Researcher: How does a binder cover a surface that mixes histidine-rich loops, charged side chains and an oily, aromatic patch? That is the problem posed by this site on 6-carboxy-5,6,7,8-tetrahydropterin synthase.

The target sequence is: MEMITCTRRVQFCAGHRVLRHEGKCAHPHGHNYVALFTATTDALDDVGRVIDFSVLKDKLGGWIEKNWDHGFIYFDEDEDMRNIFTEGAIDRWKAFAMPSNPTAENMAHFLLHEVAPFVLAGSGVKVIEVRLWETENCYATARLESCGLIPVE

The starting 66-residue minibinder is: QFSFSGYTEEEAEELLEELKKIAEEDPEFQEPYEIAKEAFEKKNYLKVAVIAIHIFMDYQEKLENQ

Predicted structure:
Amino acid sequence: MEMITCTRRVQFCAGHRVLRHEGKCAHPHGHNYVALFTATTDALDDVGRVIDFSVLKDKLGGWIEKNWDHGFIYFDEDEDMRNIFTEGAIDRWKAFAMPSNPTAENMAHFLLHEVAPFVLAGSGVKVIEVRLWETENCYATARLESCGLIPVE
Amino acid sequence: QFSFSGYTEEEAEELLEELKKIAEEDPEFQEPYEIAKEAFEKKNYLKVAVIAIHIFMDYQEKLENQ
């Protein structure tokens, strides 16, 4: 069965800190990220689209603009970072606490499993893959598997 | 791409000097710089690094939009 998809690109920049395995201080980093959202639908709209690309920009890009863009992303169990952002007077700077270390892999997973279903609820459109470029040379991909079609491993 | 350490005084001091230069070039960043300087005075060097990342992102965007 043919699957027709479309992909929307969203750029943003963010700082992040990943807790290391040794528990030593991790250096905060800043990256220019590119997220590629691949979406599908069961039925194309009346003009033959999965969805209007501007709707993907507004919903997915809008969430990123509000929560991540020009902000700092940290693991909610990173006590040092949590203390920084709960001390007050930091309200001028955007921060986002993730339920996992904010690696490119976990960030892509979070966009795929938490953000996209939330912002696209009721649209009839589903994001099935997120590819997140962390640098010009490196990306991570989170992808839905067809659970009804592939009883693998 | 910015990578900092916020756990030593020396590293945070280097960041603060870079932020000072940015604030001297563009008054929009003077208040953020003062907040970073206060964090440094309180020995919260990780907070200095976090603030520096925000300032660098904003400053870089401003330069690209000129």
């Amino acid at each position: 069965m043919e699957m027709i998809t479309c992909t929307r690109r969203v750029q943003f920049c963010a700082g992040h800190r990943v807790l290391r395995h040794e528990g030593k201080c991790a250096h905060p980093h800043g990256h220019n990220y590119v997220a590629l959202f691949t979406a599908t639908t069961d039925a194309l709209d009346d003009v033959g689209r999965v969805i209007d690309f501007s709707v993907l920009k507004d919903k997915l890009g809008g969430w990123i603009e509000k929560n991540w863009d020009h902000g700092f992303i940290y693991f909610d169990e990173d006590e040092d970072m949590r203390n920084i952002f709960t001390e007050g007077a930091i309200d001028r700077w955007k921060a986002f606490a993730m339920p996992s270390n904010p690696t490119a892999e976990n960030m892509a997973h979070f966009l795929l499993h938490e953000v996209a279903p939330f912002v696209l609820a009721g649209s009839g459109v589903k994001v099935i893959e997120v590819r997140l470029w962390e640098t010009e040379n490196c990306y991570a991909t989170a992808r839905l598997e067809s659970c009804g079609l592939i009883p693998v491993e | 791409q910015f990578s900092f350490s916020g756990y030593t005084e020396e590293e945070a001091e280097e960041l603060l000097e870079e932020l000072k230069k940015i604030a001297e070039e563009d008054p929009e960043f003077q208040e953020p710089y003062e907040i970073a300087k206060e964090a440094f005075e309180k020995k919260n060097y990780l907070k200095v690094a976090v603030i520096a990342i925000h300032i660098f992102m904003d400053y870089q965007e401003k330069l690209e939009n000129q």

Modeller: Every structure here, and every gain, loss or tie, is a computational estimate. The binder meets the target with its opening loop and its second and third helices. Each round makes substitutions in the template, the best binder so far.

Researcher: Q1F with S5E: keep or toss, binding-wise?

Modeller: Either; predicted binding is about the same, so the template stays. In the binder's loop, Glu5 loses the hydrogen bond Ser5 makes to target His27, and Phe1 drops the faint contacts of Gln1. These contacts seem to count for little.

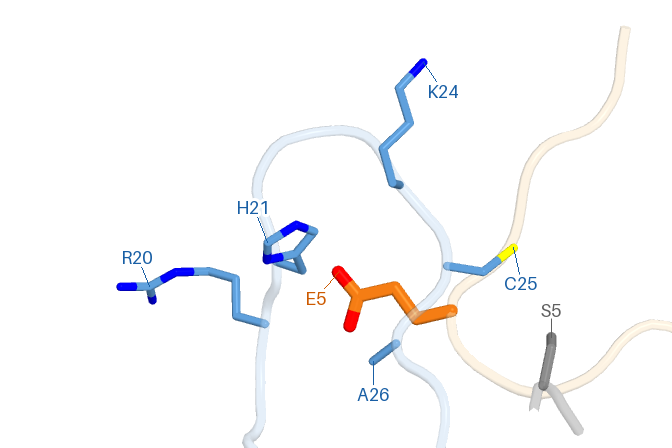
S5E near target Lys24, Cys25 and Ala26, with the old binder laid onto the new pose, the old side chain gray, the new orange and target residues blue. These views use one predicted model apiece and draw its polar contacts as dashes; the text counts only contacts that most of the models share.

Researcher: Would you expect H54L to loosen this binder's hold on the target?

Modeller: No, the predicted hold tightens greatly, and this becomes the template. On the third helix, His54 lies against target Gly71, Phe72, Phe85 and Trp93 and hydrogen-bonds to the Lys94 backbone. Leucine gives up that bond but still meets Gly71, Phe85 and Trp93. This aromatic pocket probably prefers plain hydrocarbon to a polar ring, which is costly to strip of water.

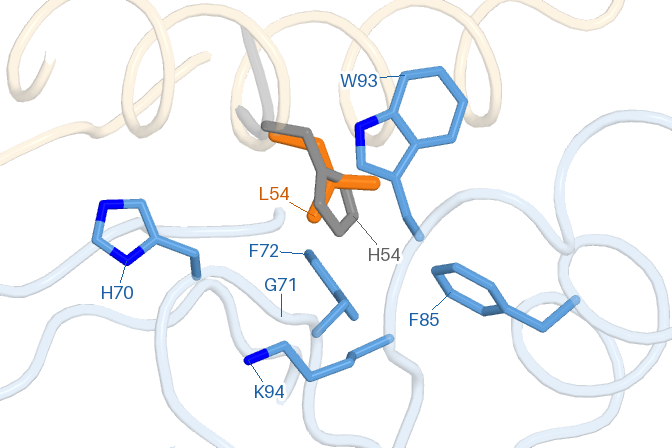
H54L among target Gly71, Phe72, Phe85, Trp93 and Lys94.

Researcher: Tell me whether the K47A, K62Y variant gains or loses affinity.

Modeller: It gains predicted affinity and is the new template. Ala47 still touches target Ile84 but loses lysine's contact with Ile90 and its salt bridge to Glu87. Neither side chain at binder position 62 makes lasting contact. The bridge looks dispensable, but neither substitution can be credited alone.

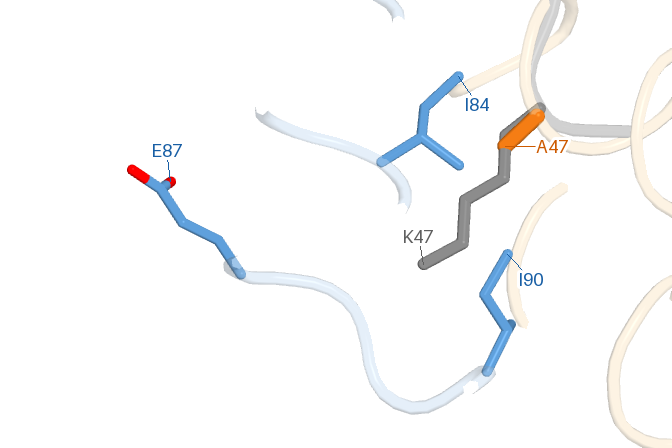
K47A beside target Ile84, Glu87 and Ile90.

Researcher: S5G, L15A and I55T together: keep or toss?

Modeller: Keep; modelled binding improves, and all three join the template. Gly5 brushes target His27 and Pro28, where Ser5 by now has no stable contact. Binder position 15, on the first helix, stays off the interface, and Thr55 touches target Trp93 more lightly than isoleucine does. Binder Phe2 also reaches target His31, but the contacts don't clearly explain the gain.

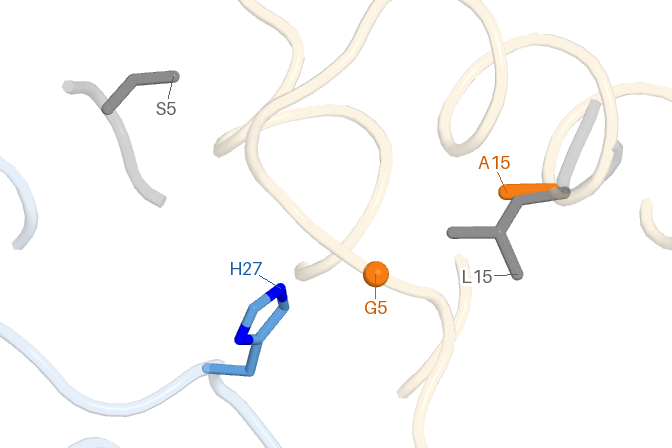
S5G and L15A with target His27, the old binder laid onto the new pose.

Researcher: Would you expect S3G with M57F to loosen the hold?

Modeller: Yes, the predicted hold loosens, so both are dropped. Gly3 loses serine's contact with target His29. Phe57 keeps methionine's target neighbours, Cys13, Ala14 and His70, and adds Gly15 and Gly30, while binder Leu54 slips off target Phe85. A rigid ring may fit less well than a flexible chain, though either substitution could be responsible.

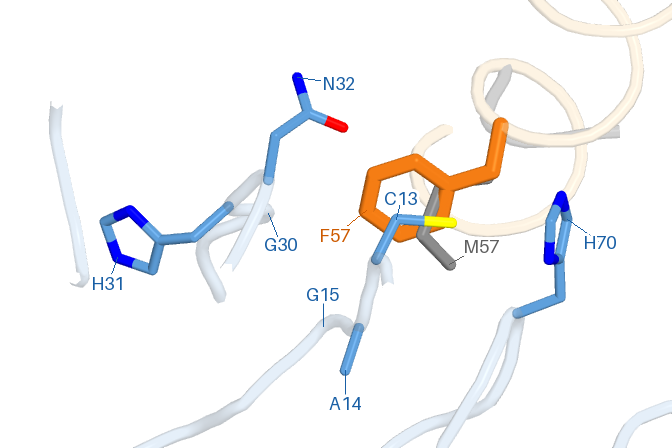
M57F beside target Cys13, Ala14, Gly15, Gly30 and His70.

Researcher: Does the Y7S variant gain or lose affinity?

Modeller: Neither; predicted affinity is essentially level, and the template stands. Binder Tyr7 hydrogen-bonds to target Arg17 and the Ala26 backbone and rests against His27. Serine does none of this, but the backbones of binder Phe4 and Gly5 now bond to His27, which may compensate.

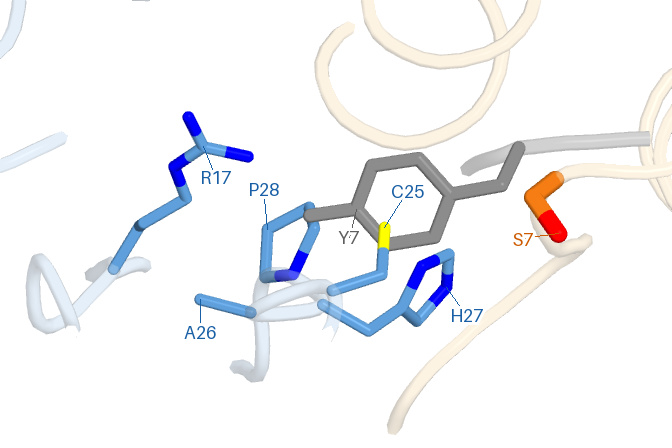
Y7S near target Arg17, Ala26 and His27.

Researcher: P32K, L46D and M57W: keep or toss?

Modeller: Toss; computed binding is far worse. Lys32 stays against target Arg92 and Trp93, as proline does, and adds a bond to the Arg92 backbone. Asp46 bonds to target His27 but abandons leucine's contacts with Met81 and Ile84. Trp57 trades target Ala14 for Gly71, and binder Tyr7 loses its contacts. Putting a charge where leucine covers an oily surface is a plausible cost, as is tryptophan's bulk, but the effects can't be separated.

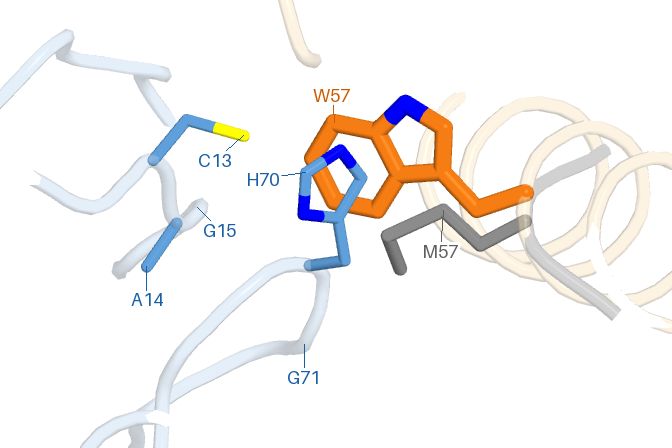
M57W near target Cys13, Ala14, His70 and Gly71, the old binder laid onto the new pose.

Researcher: Would you expect E61D to loosen the hold?

Modeller: No, the predicted hold is about the same, and Glu61 stays. The shorter aspartate hydrogen-bonds to target His70, which glutamate only grazes. Near the helix end, that bond may be worth little more than bonds to water.

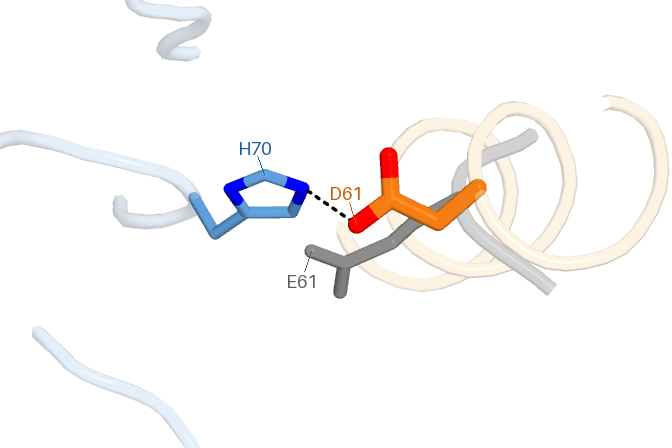
E61D beside target His70.

Researcher: Tell me whether E28A with I51L gains or loses affinity.

Modeller: Neither, as modelled, so they aren't carried forward. Ala28 loses glutamate's glancing contact with target Arg92. Leu51 covers target Ile90 and Trp93 just as isoleucine does, suggesting that either hydrocarbon shape serves.

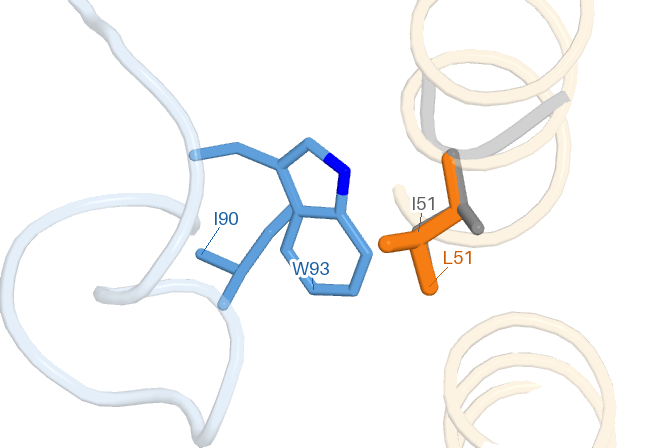
I51L beside target Ile90 and Trp93.

Researcher: A47I: keep or toss?

Modeller: Either; predicted binding hardly moves, and Ala47 remains. Both side chains touch target Ile84, and the extra carbons find no new partner.

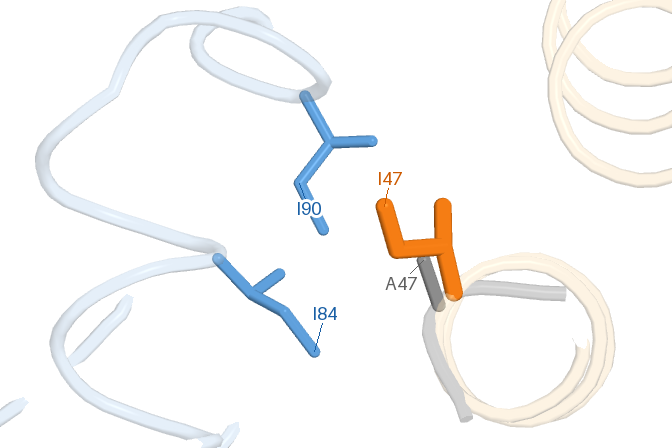
A47I near target Ile84 and Ile90.

Researcher: Would you expect F2Y, E31Q and L54Y to loosen the hold?

Modeller: Yes, the modelled hold loosens sharply, and the template stays. Tyr2 keeps the backbone bond to target Gly30 but loses His31. Gln31 forfeits the salt bridge to target Arg92, and binder Pro32 and Ile35 come away from target Trp93. Tyr54 occupies the aromatic pocket and bonds to the target's Lys94 backbone, as histidine does in the starting design. That fits a pocket that disfavors polar rings, though tyrosine's share of the loss isn't isolated.

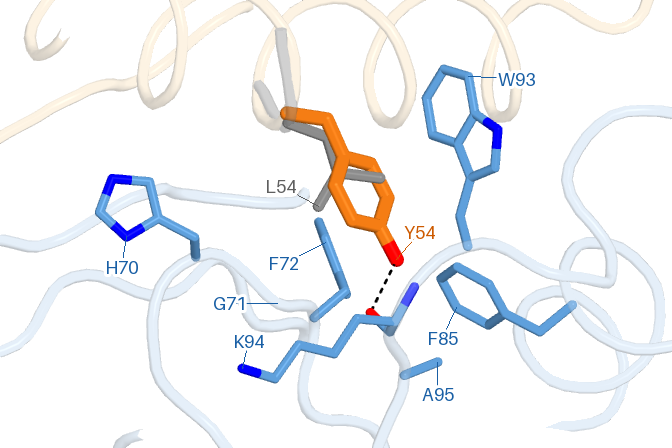
L54Y among target Gly71, Phe72, Phe85, Trp93 and Lys94.

Researcher: Does the Q1N, Y7I, I35E variant gain or lose affinity?

Modeller: It loses a great deal of predicted affinity and is discarded. Asn1 bonds to target His31, where glutamine rests against both His29 and His31. Ile7 loses tyrosine's hydrogen bonds and only skims target His27. On the second helix, Glu35 replaces isoleucine's nonpolar contact with target Trp93 by a hydrogen bond, and forms a salt bridge to Arg92. Those bonds may not repay uncovering the tryptophan ring, but that is only one candidate explanation.

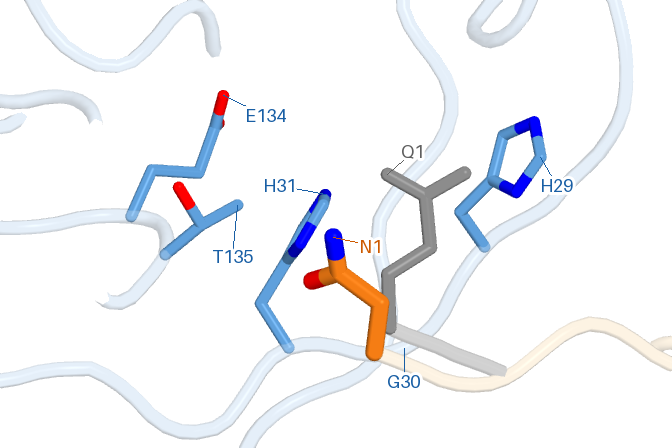
Q1N near target His29, Gly30 and His31.

Researcher: Q1N with E28I and E61D: keep or toss?

Modeller: Either; computed binding is about level, so nothing is adopted. Asn1 touches target His31 but leaves His29, Ile28 loses the faint contact with target Arg92, and Asp61 again bonds to target His70. Q1N is tolerated here, which points toward Y7I or I35E in the previous round.

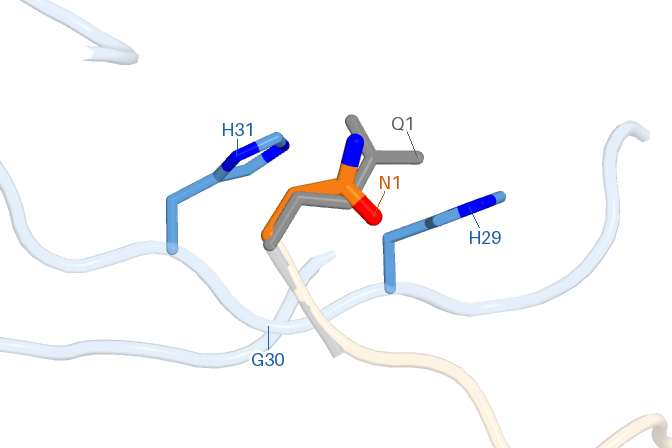
Q1N beside target His29, Gly30 and His31.

Researcher: Would you expect Y7A to loosen the hold?

Modeller: No, the predicted hold is much the same, and the template keeps Tyr7. Like serine, alanine loses the contacts with target Arg17, Ala26 and His27, while the binder's loop backbone bonds to His27 instead. Tyrosine appears replaceable, at least by small residues.

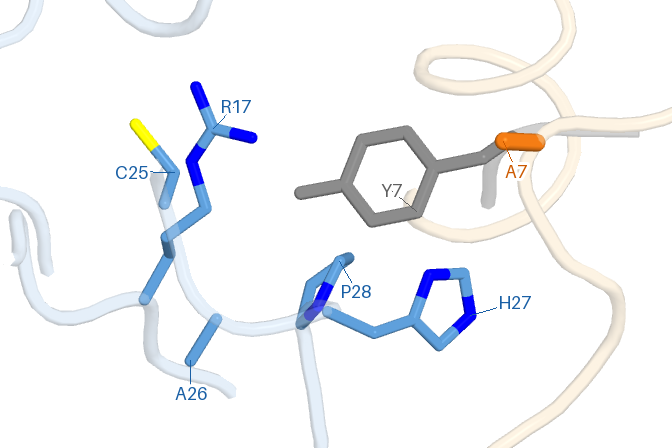
Y7A near target Arg17, Ala26 and His27.

Researcher: Tell me whether M57K gains or loses affinity.

Modeller: It loses heavily in the predictions, so Met57 stays. Lysine still touches target Cys13 and bonds to Asn32, but leaves Ala14 and His70, and binder Leu54 loses target Phe85. This niche probably suits an uncharged, pliable chain, which would also fit the losses in the rounds with phenylalanine and tryptophan.

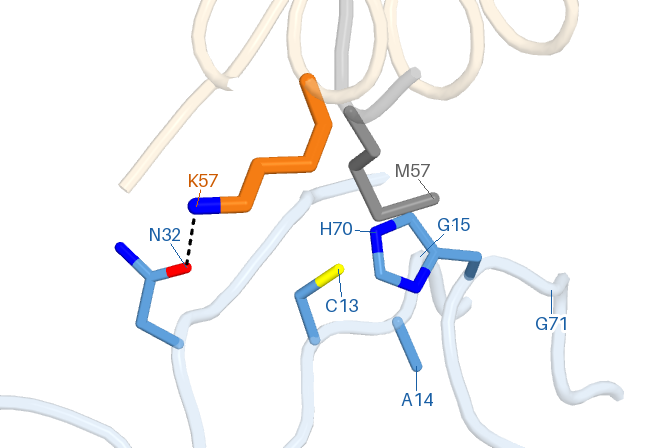
M57K near target Cys13, Ala14, Asn32 and His70.

Researcher: E31V with E61H: keep or toss?

Modeller: Either; predicted binding is about the same, and the template stands. Val31 loses the salt bridge and only brushes target Arg92, while His61 grazes target His70 as glutamate does. That bridge seems optional, so its loss is unlikely by itself to explain the drop in the round containing E31Q.

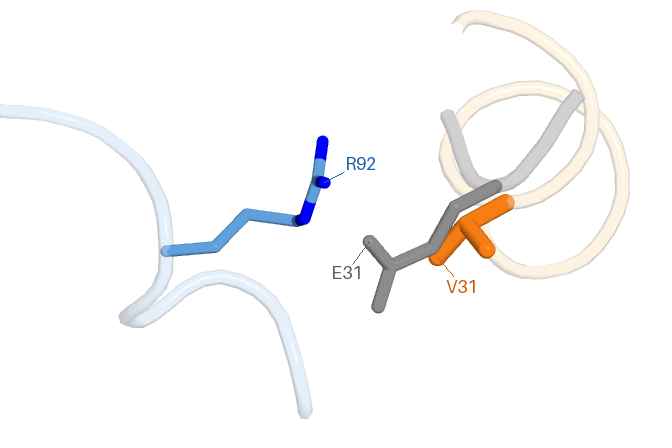
E31V beside target Arg92.

Researcher: Which design comes out best overall?

Modeller: The template from round four, carrying S5G, L15A, K47A, H54L, I55T and K62Y. It is predicted to bind far better than the start, with a confidently modelled interface.

Its sequence is: QFSFGGYTEEEAEEALEELKKIAEEDPEFQEPYEIAKEAFEKKNYLAVAVIAILTFMDYQEYLENQ

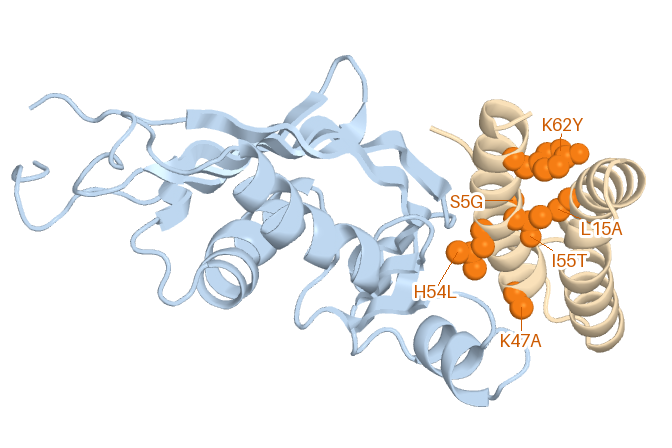
The whole final complex, with the target pale blue, the binder pale orange and side chains that differ from the start as orange spheres.

Researcher: What does this target want from a binder?

Modeller: The predictions favor a nonpolar face on the third helix. The clearest preferences are leucine at binder position 54, against target Phe72, Phe85 and Trp93, and methionine at 57, against target Cys13, Ala14 and His70. Binder Leu46, Val50, Ile53 and isoleucine or leucine at 51 extend that face, and alanine is enough at 47. Binder Pro32 and Ile35 cover target Trp93, while Phe2 pairs with the backbone of target Gly30. Binder positions 7, 28, 31 and 61 look more forgiving.

The predictions argue against histidine at 54 and lysine at 57. Less certainly, because other substitutions accompany them, they disfavor tyrosine at 54, large rings at 57 and acids at 35 or 46. An extra hydrogen bond or salt bridge seems a poor trade for well-fitted nonpolar contact here.